# Editing a helical minibinder against an MftR C-terminal domain protein

The starting design is a 75-residue minibinder with three helices, set against a largely helical site on an MftR C-terminal domain-containing protein from Streptomyces sp. NBC_00659. Every structure and binding outcome here comes from prediction, and none has been measured.

Target sequence, possibly a single domain of the protein: MEADHQALLLRHRLMSSVPALRDRLMREERTNLDQLVNLLADRVGRSPDDFEVRLAAAAVNAAFAQAAQYWLDRDCAPQLPDLMELAMDRIKGVLAF

Starting binder: SLFEKMVKSIKKLAKEIKKIIEKNKSFTEKEKKIYKKQVDNLAKLYIKVGKYMFKFINELFGGDDDDEALEKLAK

Helix 1 of the binder lays Leu13, Ile17 and Ile20 along the target stretch from Leu21 to Glu28, while its Glu16 forms a salt bridge with target Arg24. Helix 2 supplies most of the interface, a mainly hydrophobic stripe running from Tyr35, on target Leu10, to Phe61, on target Leu40, Val44 and Phe97. Helix 3 adds a salt bridge between its Asp65 and target Arg43.

Each mutant is made from the best binder so far, the incumbent, and compared with it. Residues belong to the binder unless marked as the target's.

## Lys48Phe/Leu60Tyr

In helix 2, Lys48 only grazes target Pro81, and Leu60 rests on target Lys92 and Leu95. The mutant is predicted to bind more tightly and becomes the incumbent. Phe48 covers target Leu80, Pro81 and Met84, Tyr60 keeps the leucine's partners, and Glu31 gains a salt bridge to target Arg13. An aromatic ring plausibly suits that nonpolar patch better than lysine, though neither edit is tested alone.

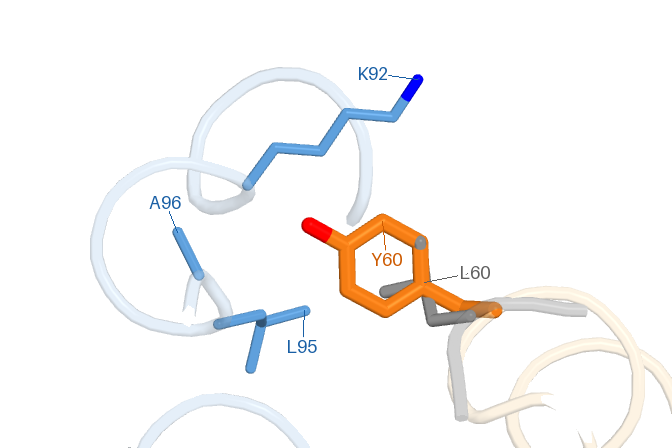
Leu60Tyr beside target Lys92, Leu95 and Ala96, with the old side chain gray, the new one orange and target residues blue. Here and below, any dashes link polar atoms that lie close in one sampled model; the text goes by what most predictions agree on, which may be fewer bonds.

## Tyr46Asp/Phe56Tyr

Tyr46 brushes target Ala68, while Phe56 lies against target Phe64 and Met88. Predicted binding is about the same, so the incumbent stays. Asp46 finds no lasting partner, and Tyr56 keeps both ring contacts while adding target Glu85. The edits may each be neutral, or may offset one another.

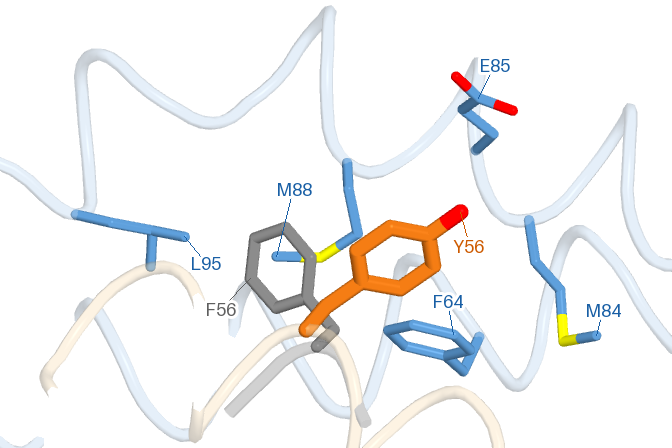
Phe56Tyr among target Phe64, Met84, Glu85, Met88 and Leu95.

## Leu70Ile/Leu73Val

Both leucines sit in helix 3, without steady contact with the target. The predicted effect is neutral, and the edits are dropped. Neither replacement reaches the target, which probably explains the indifference.

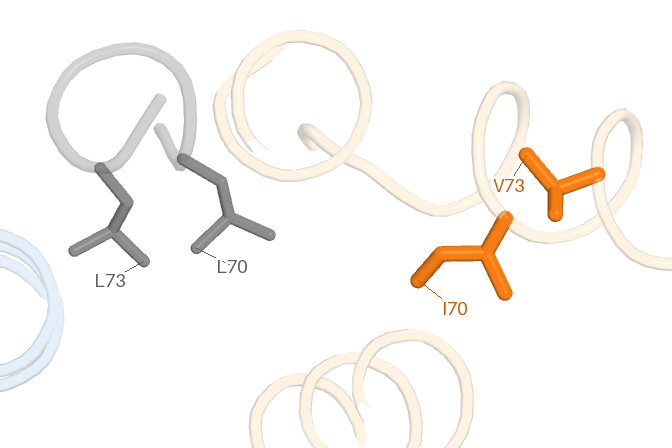
Leu70Ile and Leu73Val, with the old binder laid onto the new pose and no target residue near enough to draw.

## Leu45Ile/Val49Phe

Midway along helix 2, Leu45 meets target Trp71 and Leu72, and Val49 meets target Phe64 and Met84. This mutant is predicted to bind more weakly and is set aside. It cannot be placed reliably on the target, so its contacts are unknown. Phenylalanine may crowd a valine-sized space, or beta-branched isoleucine may fit the helix less well.

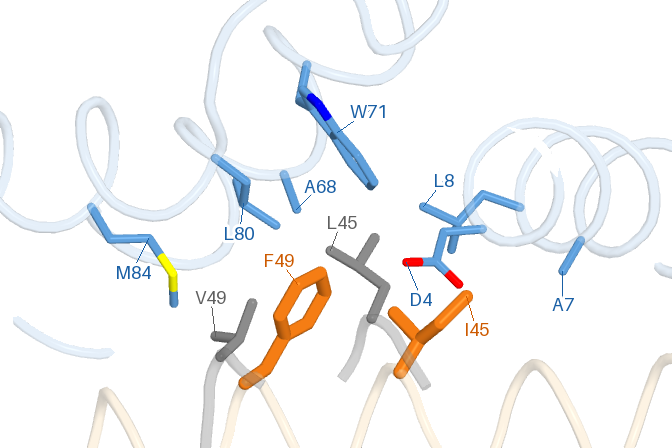
Leu45Ile and Val49Phe, with target residues including Ala68, Trp71, Leu80 and Met84.

## Ala74Lys

Ala74, near the end of helix 3, has no regular partner on the target. Predicted binding hardly moves, and the incumbent stands. The lysine also stays off the interface, and the contacts that Phe56 and Tyr60 gain around target Lys92 bring no evident benefit.

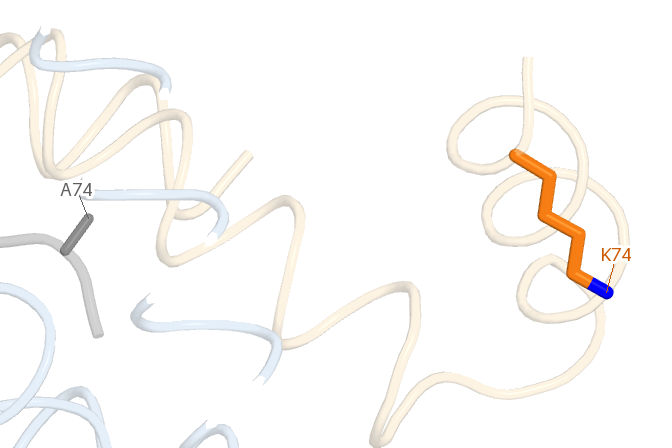
Ala74Lys, with the old binder overlaid on the new pose and no target residue within drawing range.

## Glu16Tyr/Val49Trp

Glu16 forms the salt bridge to target Arg24, and Val49 sits against target Phe64 and Met84. The predicted effect is negative, so neither edit is kept. No dependable binding arrangement emerges. Losing the charge pair could matter, as could bulk at position 49, where both aromatic replacements have now appeared in unfavorable pairs.

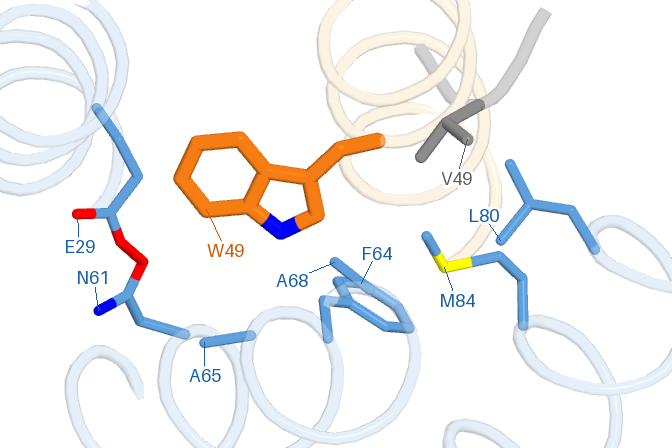
Val49Trp, with target residues including Phe64, Ala65, Ala68 and Met84.

## Met53Lys/Ile57Val

Further along helix 2, Met53 touches target Val60 and Phe64, and Ile57 touches target Leu39 and Leu40. The mutant is predicted to bind more weakly and is discarded. Lys53 hydrogen-bonds to target Asn61 but leaves target Val60, while Val57 retains both leucines. One hydrogen bond probably cannot repay the cost of burying a charge, although the shorter valine may also contribute.

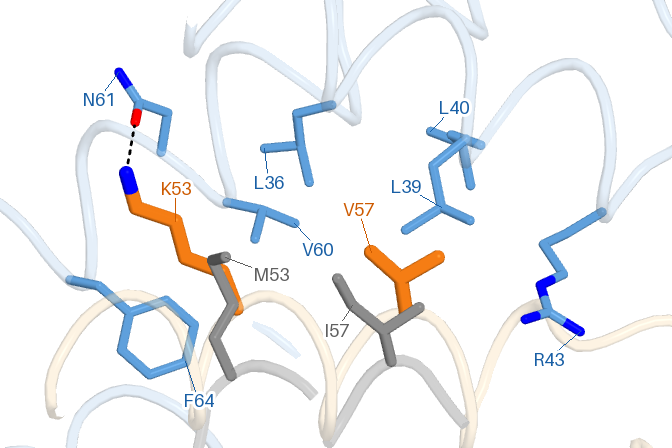
Met53Lys and Ile57Val, with target residues including Leu39, Leu40, Val60, Asn61 and Phe64.

## Ser9Tyr/Ile57Val

Ser9 in helix 1 makes glancing contact with target Glu28, and Ile57 leans on target Leu39 and Leu40. Here the predicted effect is negative, leaving the incumbent in place. The modelled pose is too uncertain to explain why. Ile57Val is shared with the previous mutant, which casts suspicion on it, but a bulky tyrosine could also be responsible.

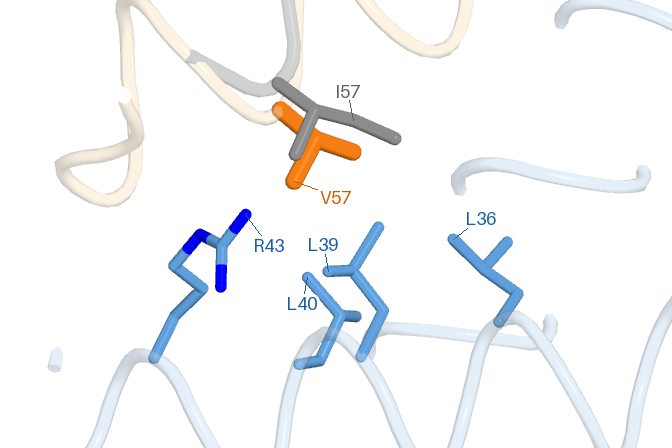
Ile57Val with target Leu36, Leu39, Leu40 and Arg43.

## Val39Ala/Asn58Trp

In helix 2, Val39 has no persistent target contact, whereas Asn58 hydrogen-bonds to target Arg43. The pair is predicted to bind more tightly and is carried forward. Trp58 lies against that arginine, with a backbone hydrogen bond to it, and Ala39 just reaches target Leu10. Helix 1 also gains packing against target Ala20, Arg24 and Leu25. Tryptophan offers arginine a broad face, and alanine may let the helices settle closer; either could account for the gain.

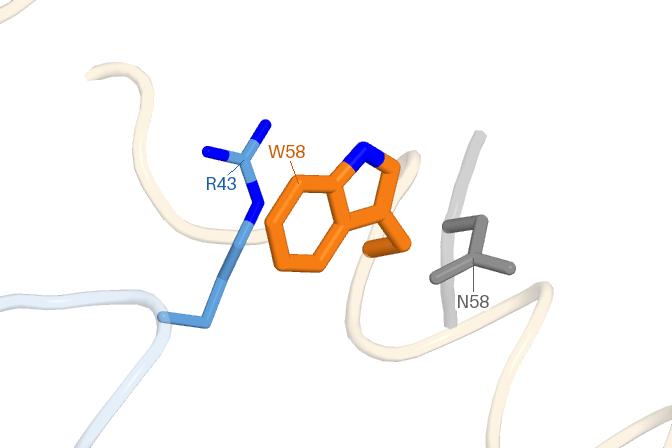
Asn58Trp next to target Arg43.

## Ile17Leu/Tyr60Lys

Ile17 contacts target Leu21. Tyr60 rests on target Lys92 and Leu95 and hydrogen-bonds to the former's backbone. The predicted effect is positive, giving a new incumbent. Leu17 spans target Leu21, Arg24 and Leu25, while Lys60 hydrogen-bonds to the backbones of both target Lys92 and Leu95. Leucine's shape may fill the site better, and lysine may suit the exposed carbonyls where a target helix ends.

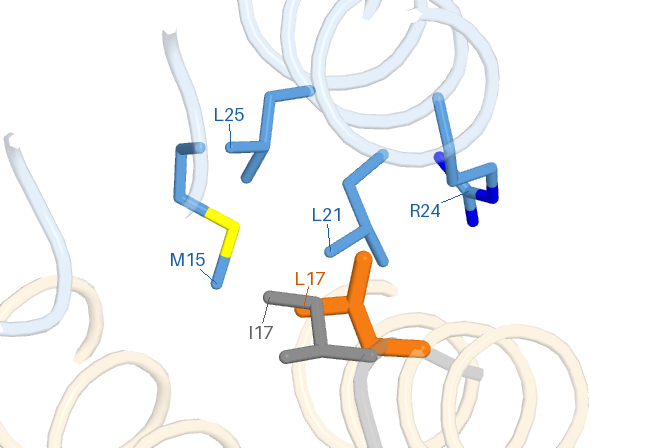
Ile17Leu among target Met15, Leu21, Arg24 and Leu25.

## Leu2Phe/Tyr52Trp

Leu2, at the start of helix 1, touches target Leu39, and Tyr52 in helix 2 covers target Phe64, Met84 and Glu85. With both edits the design is predicted to bind more tightly, and it takes over as incumbent. The old partners remain, with Phe2 adding target Asn38 and Asp42, and Trp52 adding target Met88. The larger side chains likely bury more surface, though their shares cannot be separated.

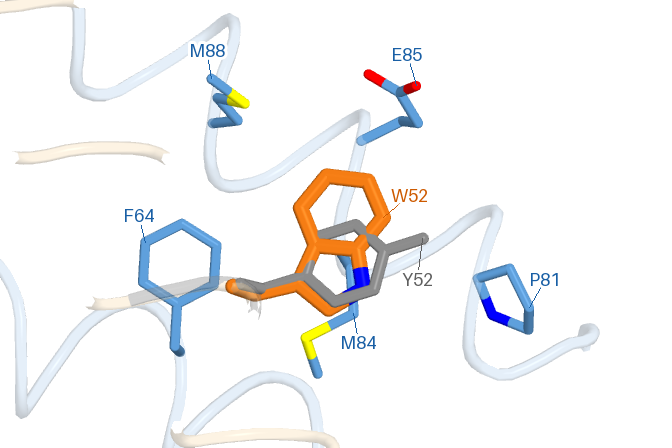
Tyr52Trp with target Phe64, Pro81, Met84, Glu85 and Met88.

## Gln38Asp/Trp52Tyr

Gln38 lies against target Gln6 and Leu10 and hydrogen-bonds to their backbones. Trp52 covers target Phe64, Met84, Glu85 and Met88. The predicted effect is negative, and both residues stay as they were. Tyr52 reaches the same partners, but Asp38 loses its hold on the target. Aspartate is shorter and cannot donate hydrogen bonds as glutamine does, a likely cause, although the smaller ring may cost something too.

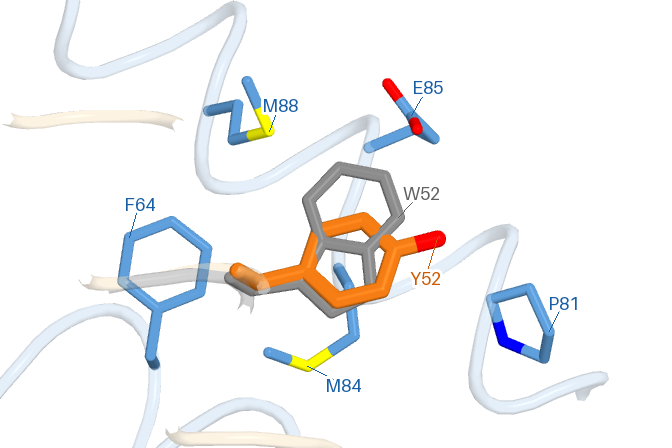
Trp52Tyr with target Phe64, Pro81, Met84, Glu85 and Met88.

## Glu31Leu

Early in helix 2, Glu31 pairs with target Arg13. This single edit is predicted to make the design bind far more weakly, and it is rejected. The binder no longer adopts a trustworthy pose. Leucine cannot form the salt bridge, suggesting that the charge helps position this end of the helix.

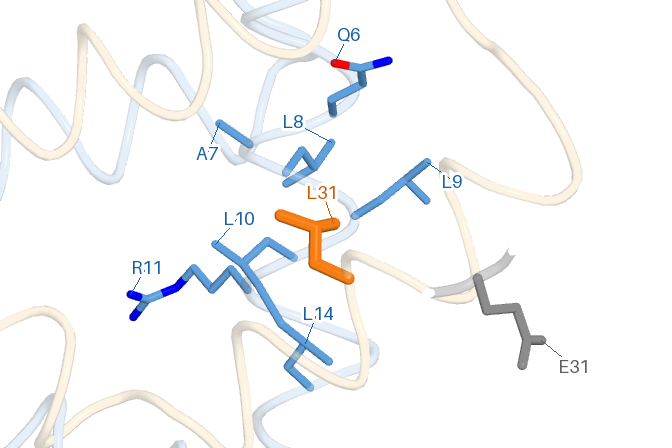
Glu31Leu laid onto the earlier design's pose, with target residues including Gln6, Leu10, Arg11 and Leu14.

## Phe56Leu

Phe56 now nestles among target Val60, Phe64, Met88, Ile91, Lys92 and Leu95. The leucine mutant is predicted to bind more weakly, so phenylalanine remains. Leu56 touches only target Phe64, Glu85 and Met88, and Lys60 loses its hydrogen bond to target Lys92. The pocket seems to need a side chain of aromatic size, consistent with the earlier tolerance of tyrosine.

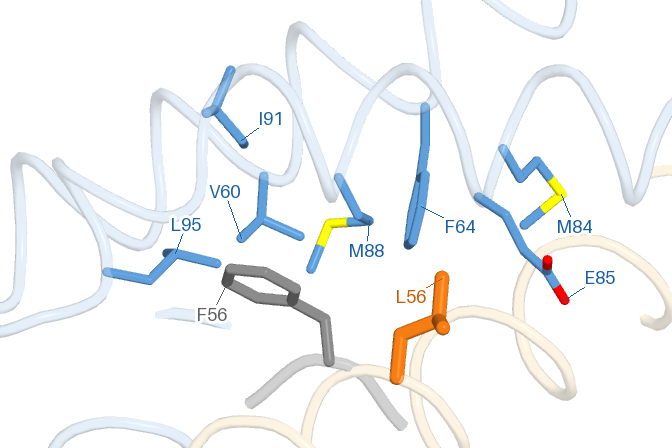
Phe56Leu, with target residues including Val60, Phe64, Met88, Ile91 and Leu95.

## Met53Tyr/Phe61Val

Met53 fits among target Leu36, Val60, Asn61 and Phe64, and Phe61 among target Leu40, Val44 and Phe97. The predicted effect is strongly negative, and the incumbent holds. Tyr53 hydrogen-bonds to target Asn61 but loses target Leu36, while Val61 touches only target Arg43. Vacating the phenylalanine's hydrophobic pocket is a plausible cause, and rigid tyrosine may also fit worse than flexible methionine.

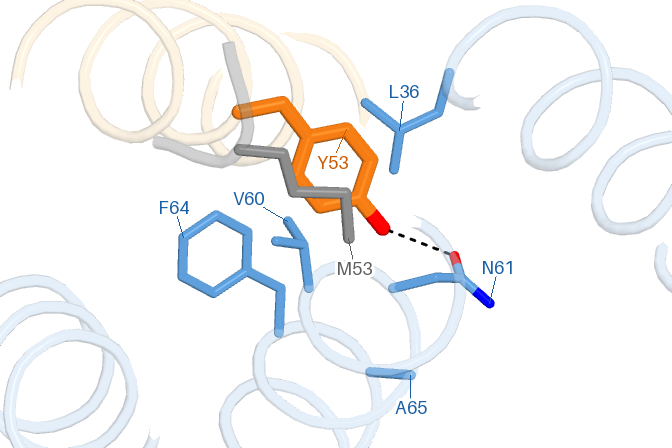
Met53Tyr among target Leu36, Val60, Asn61, Phe64 and Ala65.

## Phe27Thr

From the loop between helices 1 and 2, Phe27 reaches target Leu14 and Val18. The mutant is predicted to bind more weakly and goes no further. Thr27 makes no stable contact, probably being too short and polar to cover this patch.

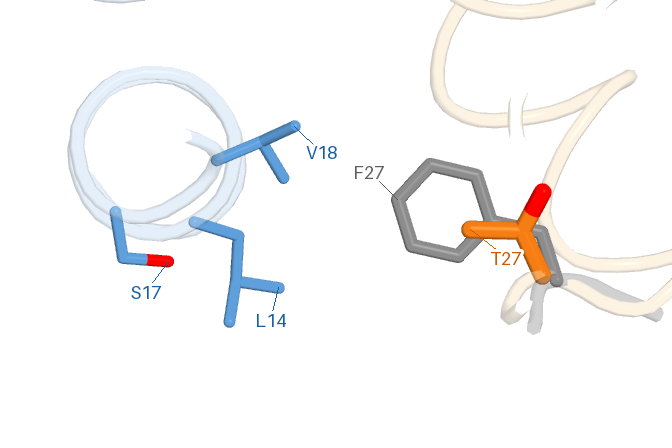
Phe27Thr near target Leu14, Ser17 and Val18.

## Leu42Arg

Leu42 in helix 2 contacts target Leu10 and Leu25. With arginine here, the design is predicted to bind much more weakly, so leucine is retained. Arg42 keeps only target Leu25, Leu13 loses that same partner, and Tyr46 loses its hydrogen bond to target Glu29. A long, charged side chain among leucines likely unsettles the surrounding interface.

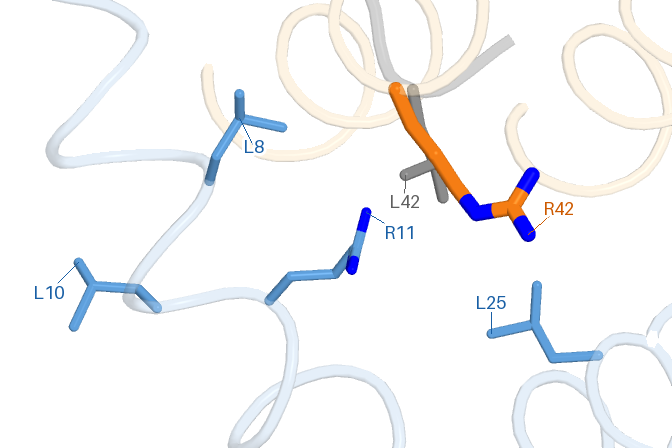
Leu42Arg with target Leu8, Leu10, Arg11 and Leu25.

## Leu13Met

Leu13 in helix 1 lies across target Arg24, Leu25 and Glu28. The predicted effect is positive, and methionine joins the incumbent. Met13 has the same partners, but nearby Ile10 gains a backbone hydrogen bond to target Glu28 and contact with target Asn32. The unbranched side chain may let helix 1 seat more snugly.

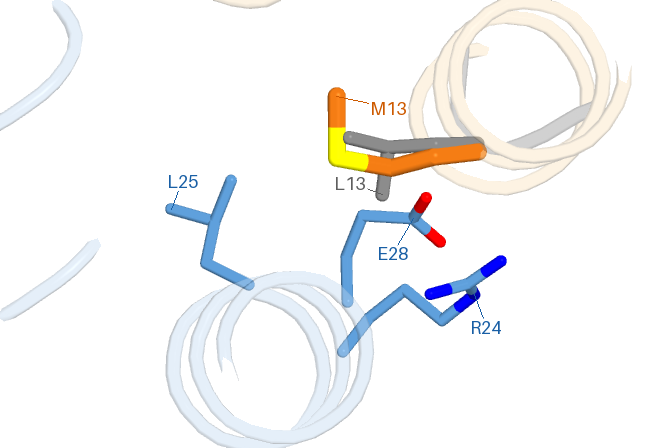
Leu13Met against target Arg24, Leu25 and Glu28.

## Lys55Glu

Lys55 in helix 2 only skims target Met88. Reversing its charge leaves predicted binding essentially unchanged, and the edit is not adopted. Glu55 has no steady partner, and gains and losses elsewhere appear to balance, as might be expected for an edit at the rim.

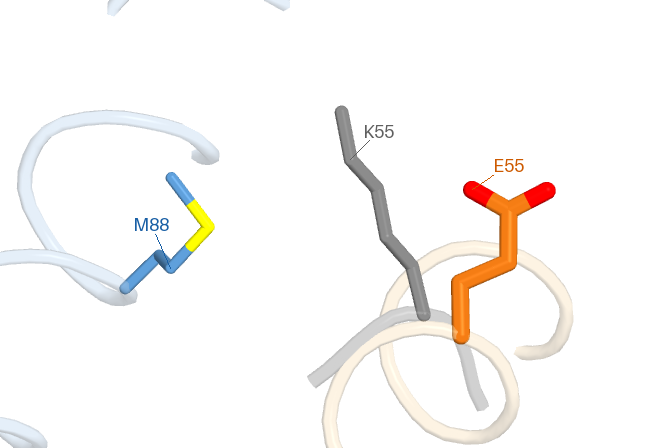
Lys55Glu beside target Met88.

## The resulting design and what the target wants

The best design is the incumbent produced by Leu13Met: SFFEKMVKSIKKMAKELKKIIEKNKSFTEKEKKIYKKQADNLAKLYIFVGKWMFKFIWEKFGGDDDDEALEKLAK

Relative to the start it carries Leu2Phe/Leu13Met/Ile17Leu/Val39Ala/Lys48Phe/Tyr52Trp/Asn58Trp/Leu60Lys. It is predicted to bind far more tightly than the starting design, with a confidently modelled interface.

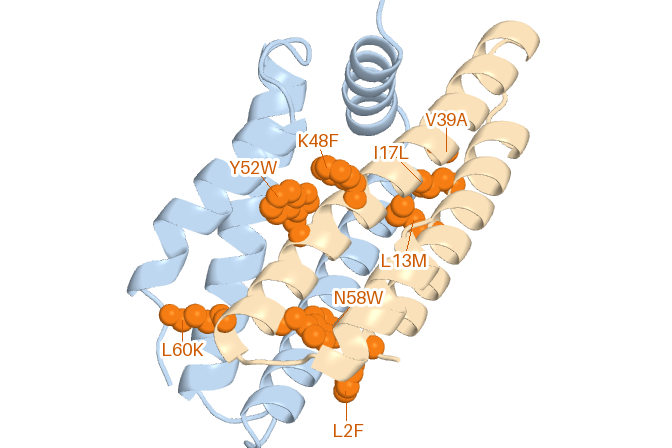
The final complex, with the target pale blue, the binder pale orange and side chains that differ from the start as orange spheres.

The predictions favor a broad hydrophobic face on helix 2, supported by helix 1 and the connecting loop. Single edits give the clearest evidence: nonpolar Leu42 near target Leu25, aromatic Phe56 between target Phe64 and Met88, aromatic Phe27 over target Leu14 and Val18, and flexible Met13. Acidic Glu31 is also strongly favored over leucine, although in the final model it is Tyr35 that engages target Arg13.

Paired edits point, less firmly, to aromatic rings at binder positions 2, 48, 52, 58 and 61, and to Leu17, Ala39, Met53 and Ile57. They also support Gln38 and Lys60 as hydrogen-bond donors to the target's backbone.

The predictions argue against placing charge in the hydrophobic face at 42 or 53, adding bulky rings at 49, and shrinking the anchoring phenylalanines. The edits tried at 55, 70, 73 and 74, on the rim or off the interface, make little predicted difference.